Engineer: The target is the Asp23/Gls24 family envelope stress response protein from Agrococcus.

Target sequence: MTEGQQRVECGGRTSISARSLHAIATRLASEAARTRDSDVSLNLSDDNGLLRAAVRLPLAVAPLGQPVMERAHGIRTAITEGMQRFADRAVSAVDVRFEGVNLPQERRVR

Starting minibinder: MEEKERVYIKKEFSMEEFKKHQKKIEEFIDKYIEFIIKNGLPPTSNLEIEITPEFVKIEINISLKDFEKFLKLL

Structure prediction before any mutation:
């Protein structure tokens, strides 16, 4: 935590850990889908030097008014643009899988 | 106990095929989701939709009774 030089490495690229990339991508997906981070399962893989994201998440509680393809596009756009902006990483593809509309129907505390 | 019959539907469309029928497919999905939500359907009902650059895949797992109820709403 020493702060002799607060400047990040300026060799022309930013070094971001795999865990940080995953956390950033997860936040981007959850915000675009209007769901919680804990509801998002995300895998990042290498696609010839680019990122490929596989995202699994539930459908939103209020699915009315927006087609599934538009939702998937929103998630893909958010991840693609966000990873470029915040992590300087290009994304080649985003696979979106909506799993389950049967959200936890019992939220009762026992 | 009555027999518990289930309907398992698995359909995969290439992206070209999906685009050709996109409006109908999306209307079906929206109606199915609305049906699940409005009827408070049980944990035994599910829907999976996978969208990649190459294809769209839709999977449904629902009881026969609930599925027949759904069909009457179409």
């Amino acid at each position: 935590m020493t702060e002799g030089q607060q400047r990040v490495e300026c060799g022309g690229r930013t070094s971001i850990s795999a865990r940080s990339l995953h956390a950033i991508a997860t936040r981007l997906a959850s915000e675009a889908a209007r769901t919680r981070d804990s509801d998002v399962s995300l895998n990042l893989s290498d696609d010839n030097g680019l990122l490929r994201a596989a995202v699994r998440l539930p459908l939103a509680v209020a699915p009315l008014g927006q087609p599934v393809m538009e939702r998937a596009h929103g998630i893909r756009t958010a991840i693609t643009e966000g990873m470029q902006r915040f992590a300087d990483r290009a994304v080649s593809a985003v696979d979106v899988r909506f799993e389950g509309v049967n959200l936890p129907q019992e939220r009762r505390v026992r | 106990m009555e027999e518990k019959e289930r309907v398992y539907i698995k359909k995969e469309f290439s992206m070209e095929e999906f685009k050709k029928h996109q409006k109908k497919i999306e209307e079906f999905i929206d109606k199915y989701i609305e049906f699940i939500i409005k009827n408070g359907l049980p944990p035994t009902s599910n829907l999976e939709i996978e969208i990649t650059p190459e294809f769209v895949k839709i999977e449904i797992n629902i009881s026969l009774k609930d599925f027949e109820k759904f069909l009457k709403l179409l």

All structures and binding effects here are computed predictions, with no experimental measurements behind them.

What does I33->L/E50->Q/I51->A do to the starting binder?

Analyst: It is predicted to be very harmful, so the start remains the incumbent. No reliable complex emerges. Binder I51 originally rests against target V68, M69 and A72, and alanine may leave that patch underfilled, though the other substitutions could contribute.

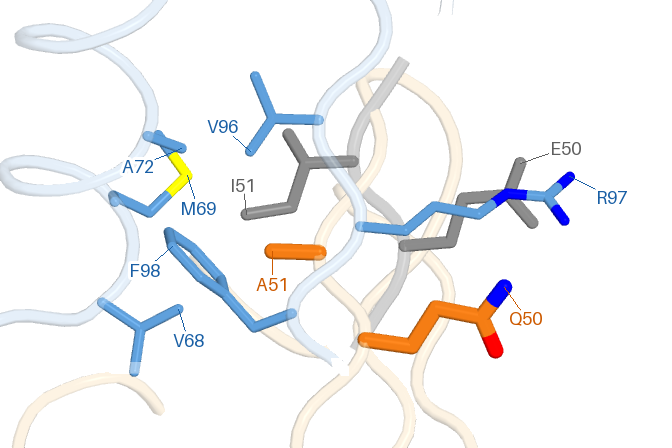
I51->A and E50->Q, with old side chains gray and new ones orange, near target V68, M69, A72 and R97 in blue. Here and below, any dashes link polar atoms that lie close in one sampled model; the description keeps to bonds found in a majority of the models.

Engineer: What about E48->V?

Analyst: This is predicted to be helpful and becomes the incumbent. E48, on the binder's second strand, sits close to the negatively charged target E99. Valine lies against target R97 and E99, probably relieving repulsion while suiting the strand's shape.

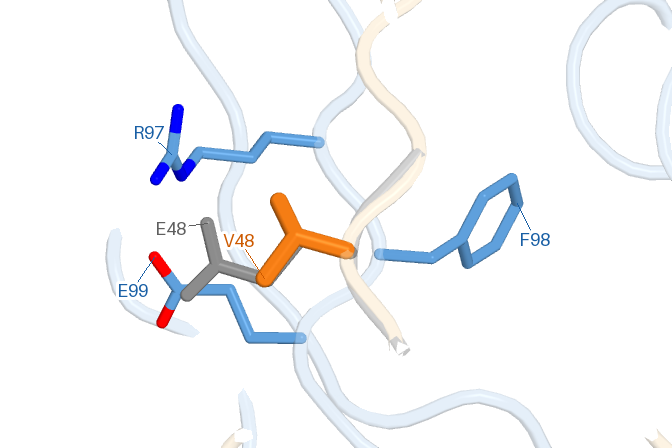
E48->V beside target R97, F98 and E99.

Engineer: With that carried forward, how does L41->A/I49->F/E54->K fare?

Analyst: The prediction is very harmful, with no dependable binding arrangement. Binder I49 contacts target V68 and F98, while binder E54 forms a salt bridge with target R52. Crowding or charge reversal could be responsible.

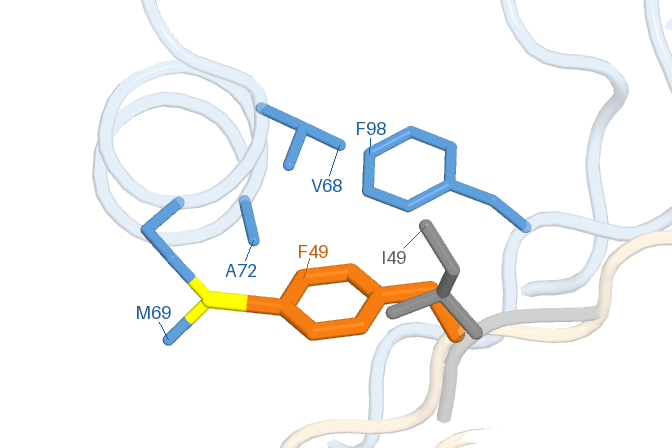
I49->F with target V68, M69, A72 and F98.

Engineer: And P43->Y?

Analyst: It is predicted to be harmless but brings no gain, so the incumbent stays. Either residue in this binder loop only grazes target G100 and V101.

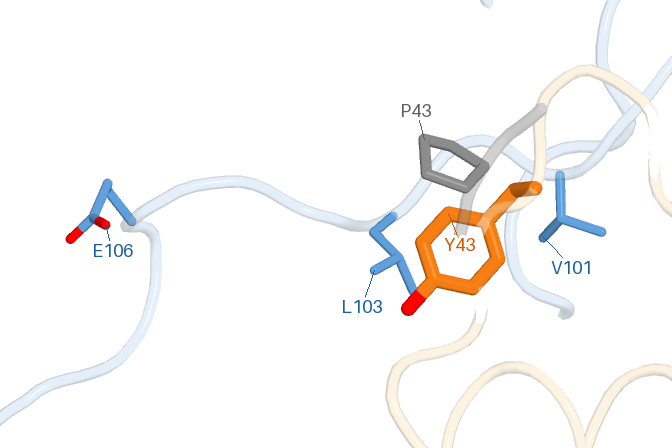
P43->Y near target V101, L103 and E106.

Engineer: What happens with I29->F/E34->V/I36->Y/T52->H?

Analyst: Together they are predicted to be harmful. Binder F29 and Y36 make fuller contact with target V68 and V101, and binder H52 hydrogen-bonds to target D95. However, the binder's P53 and E54 lose target A93 and R52, so the gains may come at the expense of fit elsewhere.

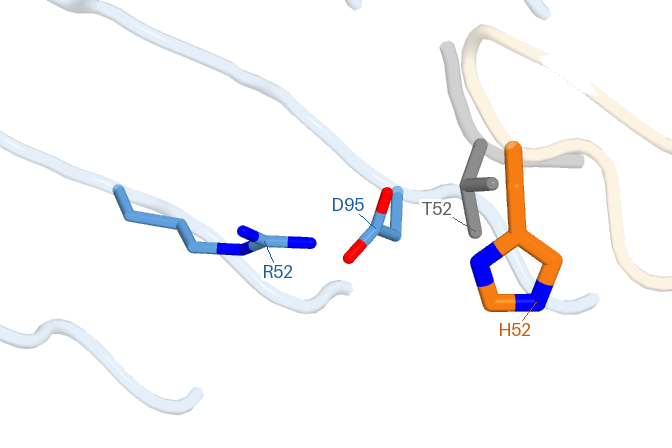
T52->H beside target R52 and D95.

Engineer: How about L41->N/V48->L/T52->Q/P53->Y?

Analyst: This design is also predicted to be harmful. Binder Y53 reaches target R76 and hydrogen-bonds to the target's V94 backbone, but binder E50 and E54 lose their salt bridges to target R97 and R52. Those losses may outweigh the additions.

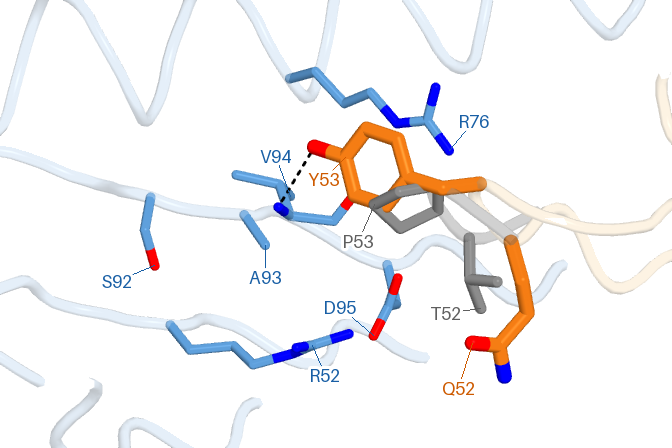
P53->Y and T52->Q among target R52, R76, A93, V94 and D95.

Engineer: What of E26->R/L41->E/V48->N/E54->D?

Analyst: Predicted to be very harmful, it yields no trustworthy complex. It reverses the charge of binder E26, next to target P67, and replaces binder V48 with a poorer strand former. Neither effect is isolated.

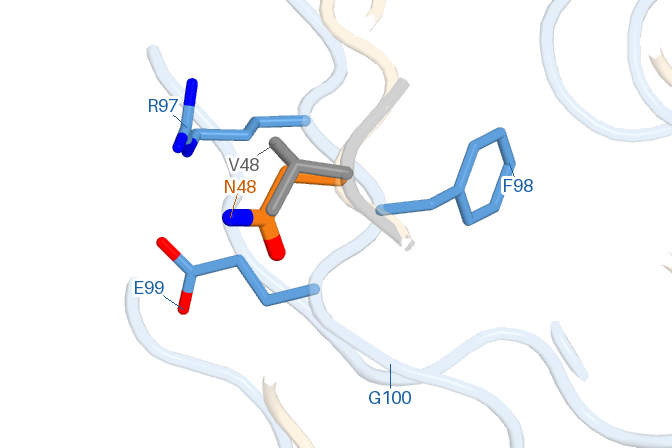
V48->N near target R97, F98, E99 and G100.

Engineer: And I51->N alone?

Analyst: That substitution is predicted to be very harmful. Asparagine keeps the backbone hydrogen bond to target V96 and adds hydrogen bonds to target R76. Yet it puts a polar amide against target M69 and A72, where shedding water probably costs more than the new bonds repay.

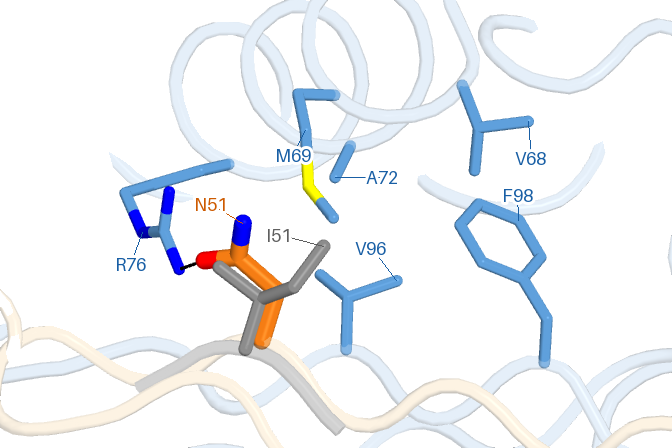
I51->N among target M69, A72, R76 and V96.

Engineer: What does T52->Y do?

Analyst: It is predicted to be very harmful too. Tyrosine still touches target D95, but binder P53 leaves target A93, and binder E54 loses its bridge to target R52. A bulky ring here seems to displace the adjoining loop.

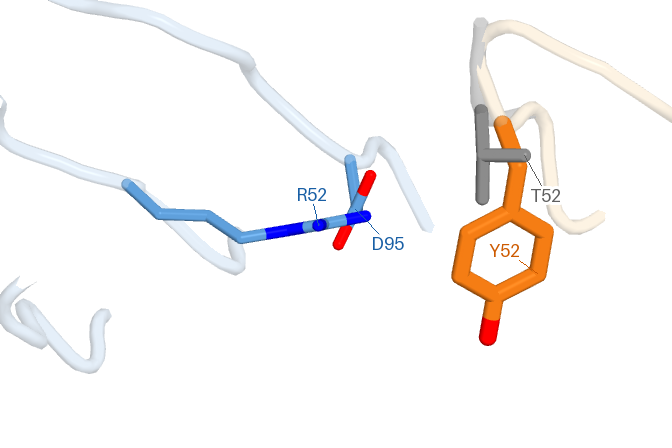
T52->Y with target R52 and D95.

Engineer: How does F18->L/I37->F/V48->L compare?

Analyst: The combination is predicted to be very harmful. In the binder's first helix, L18 nearly loses target M69, and F37 trades target V61 and L103 for L59. Binder L48 keeps target R97 but loses E99. Preserving hydrophobicity apparently does not preserve fit.

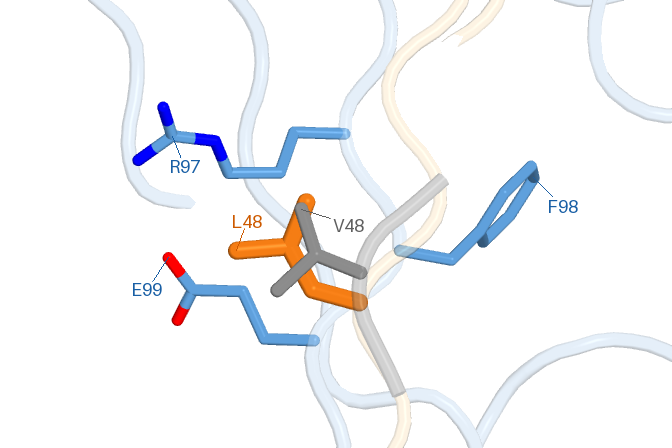
V48->L beside target R97, F98 and E99.

Engineer: And K23->E/I36->L/S45->A/P53->D?

Analyst: These are predicted to be harmless, leaving the incumbent in place. Binder residue 53 exchanges contact with target A93 for a salt bridge to target R76, while the bridge to target R52 disappears, possibly an even trade. The other new side chains make no lasting target contact.

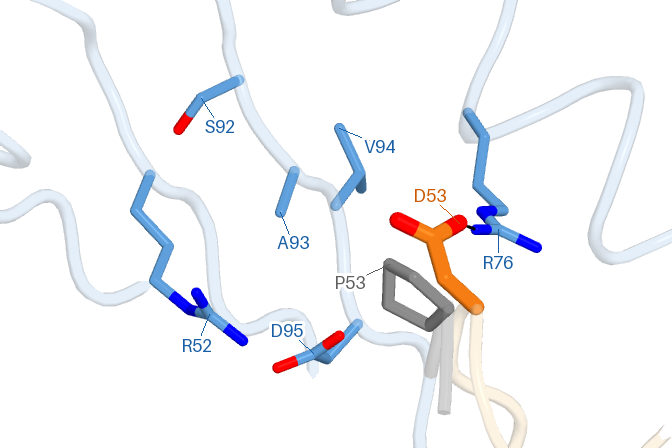
P53->D near target R52, R76 and A93.

Engineer: What about I36->L/I49->V/P53->E/L71->I?

Analyst: Here the predicted effect is harmful. Binder V49 retains target V68 and F98, although it may fill the space less well. Binder E53 only brushes the area around target A93, where proline sat snugly. The contacts single out no cause.

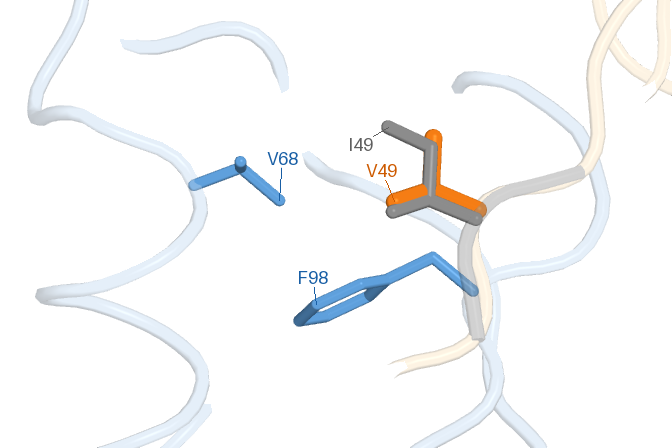
I49->V with target V68 and F98.

Engineer: How does I36->Y/L41->I/T52->S fare?

Analyst: It is predicted to be harmless, without displacing the incumbent. Binder Y36 and I37 settle against target V101, and binder S52 maintains contact with target D95. Serine's tolerance fits a preference for small residues at that position.

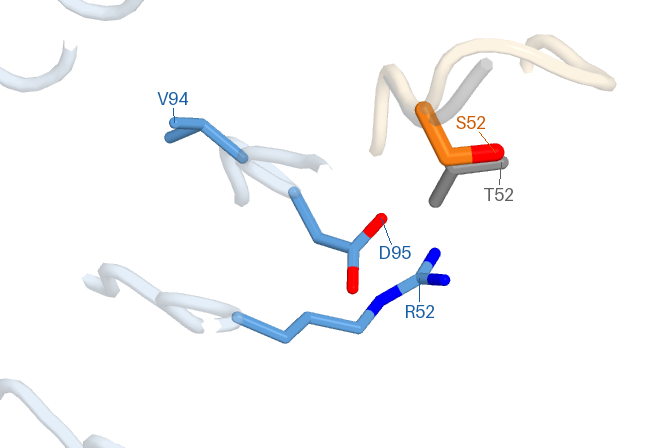
T52->S near target R52, V94 and D95.

Engineer: What happens with K19->F/P42->E/N46->R?

Analyst: This design is predicted to be very helpful and takes over as incumbent. Binder K19 has no stable target contact, whereas phenylalanine reaches from the first helix to target M69. Binder E26 also gains a hydrogen bond to the target's V68 backbone, although binder I33 loses target L59. Aromatic rings pair well with methionine, and neither loop substitution engages the target, so F19 is a plausible contributor, though its effect is not isolated.

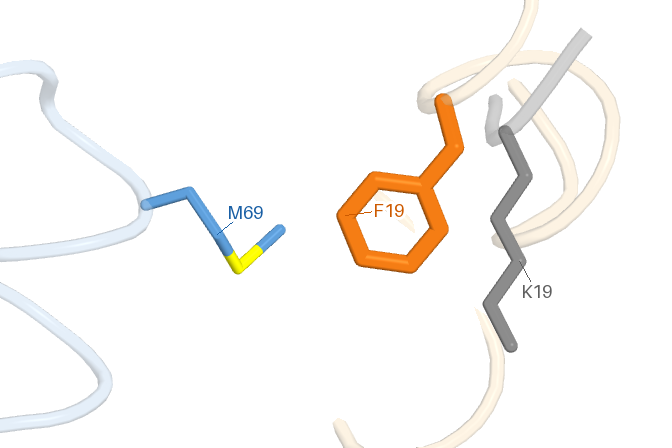
K19->F beside target M69.

Engineer: On that incumbent, what does I29->Q do?

Analyst: The prediction is very harmful, and no convincing complex remains. I29 in the binder's first helix lies against target V68. Polar glutamine probably spoils that hydrophobic contact or the helix packing that supports it.

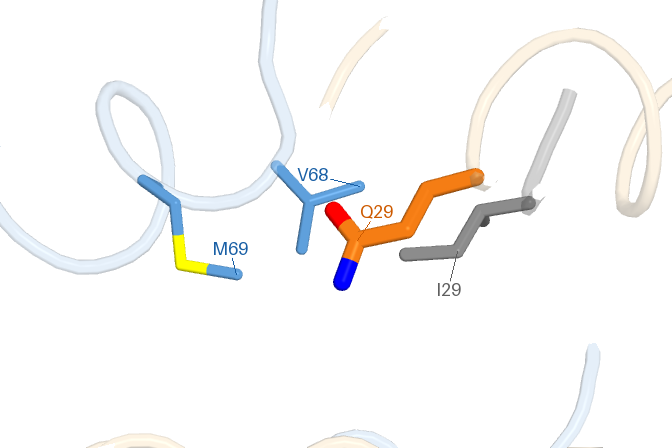
I29->Q near target V68 and M69.

Engineer: And F18->G/P43->D/E50->D?

Analyst: That too is predicted to be very harmful. Binder G18 scarcely reaches target M69, and glycine tends to destabilize helices. Binder D43 loses the packing and backbone hydrogen bond that proline now makes with target V101. Binder D50 keeps the salt bridge to target R97, making the other substitutions likelier causes.

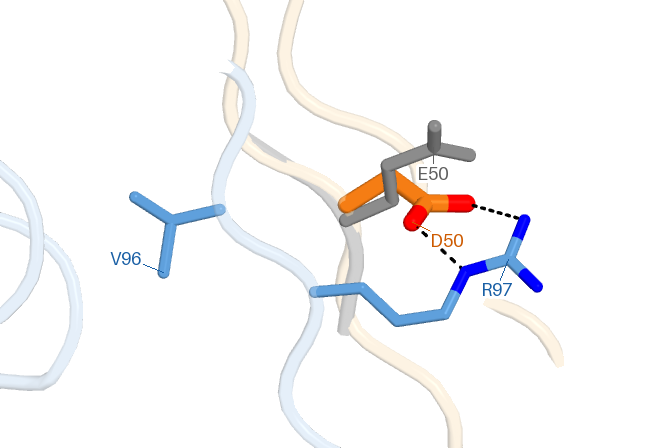
E50->D with target V96 and R97.

Engineer: How about R6->N/I33->A/E34->H/K69->E?

Analyst: The set is predicted to be helpful and is carried forward. Shrinking binder residue 33 loosens its contact with target V61 and V101, but binder H34 now meets V61, and binder I36 and I37 close onto V101. The helix may be settling more comfortably. Binder positions 6 and 69 stay outside the interface.

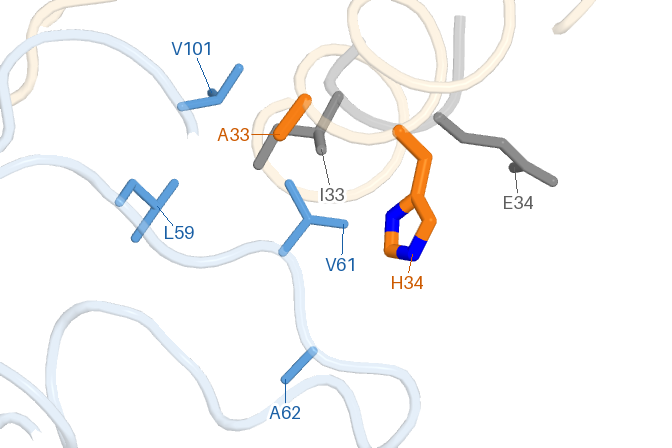
I33->A and E34->H among target L59, V61, A62 and V101.

Engineer: What of E50->L/L71->K?

Analyst: This pair is predicted to be helpful, giving a new incumbent. Binder L50 gives up the salt bridge to target R97 but still lies against it, perhaps along arginine's nonpolar stem. Binder position 71 has no lasting target contact either way, so the contacts do not fully explain the gain.

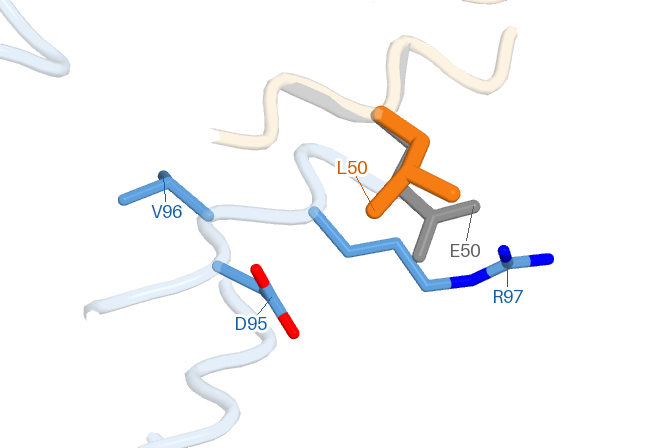
E50->L beside target D95, V96 and R97.

Engineer: And I29->A/A33->I/I49->F?

Analyst: Their predicted effect is very harmful. Binder F49 adds target L59 and V68, and binder I33 regains target L59 and V101. However, binder A29 loses V68, while binder H34, I36 and I37 lose target V61, V101 and N102, respectively. Redistributing bulk may unseat the helix.

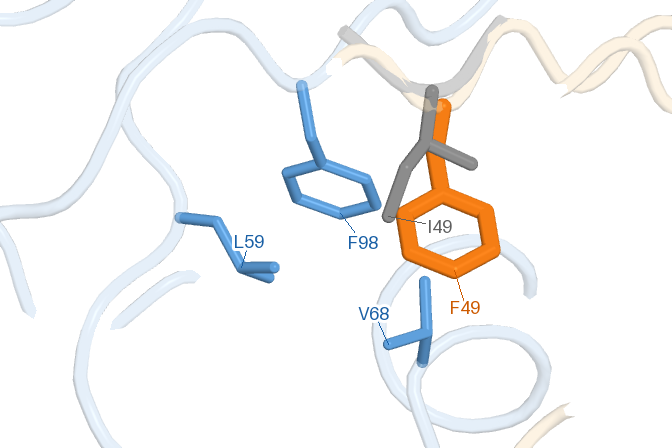
I49->F among target L59, V68 and F98.

Engineer: Which design is best overall?

Analyst: The one carrying R6->N/K19->F/I33->A/E34->H/P42->E/N46->R/E48->V/E50->L/K69->E/L71->K. It is predicted to be far better than the start, with a confidently modelled interface.

Final sequence: MEEKENVYIKKEFSMEEFFKHQKKIEEFIDKYAHFIIKNGLEPTSRLVILITPEFVKIEINISLKDFEEFKKLL

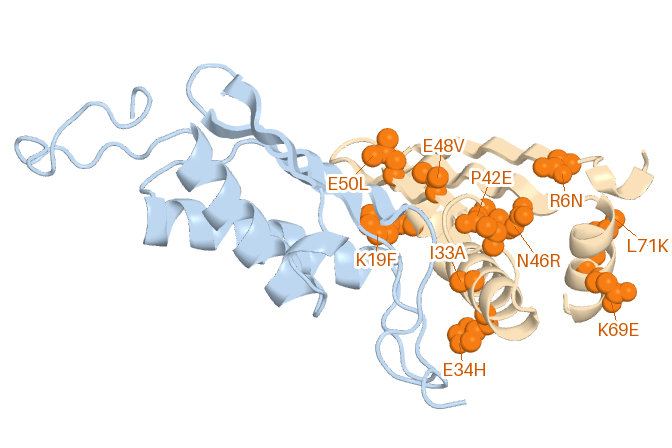
The final complex, with the target pale blue, the binder pale orange and side chains that differ from the start as orange spheres.

Engineer: What does this target want from a binder?

Analyst: The predictions favor a strand that pairs with the target's, with binder L47, I49 and I51 making backbone hydrogen bonds to target G100, F98 and V96. Along that binder strand, they favor isoleucine at 49 and 51, valine at 48 and a small residue at 52. Leucine can replace the salt-bridging glutamate at 50.

They also favor hydrophobic cover from the binder's first helix: M15, F18 and F19 around target M69, I29 against target V68, and I36 and I37 over target V101. Binder E26 hydrogen-bonds to the target backbone at V68 and M69, binder H34 meets target V61 beside a small residue at 33, and binder P43 holds the loop against target V101.

They disfavor negative charge beside target E99, polar replacements at binder 29 or 51, and bulk at binder 52. Phenylalanine at binder 49 is also suspect, though it appears only alongside other substitutions.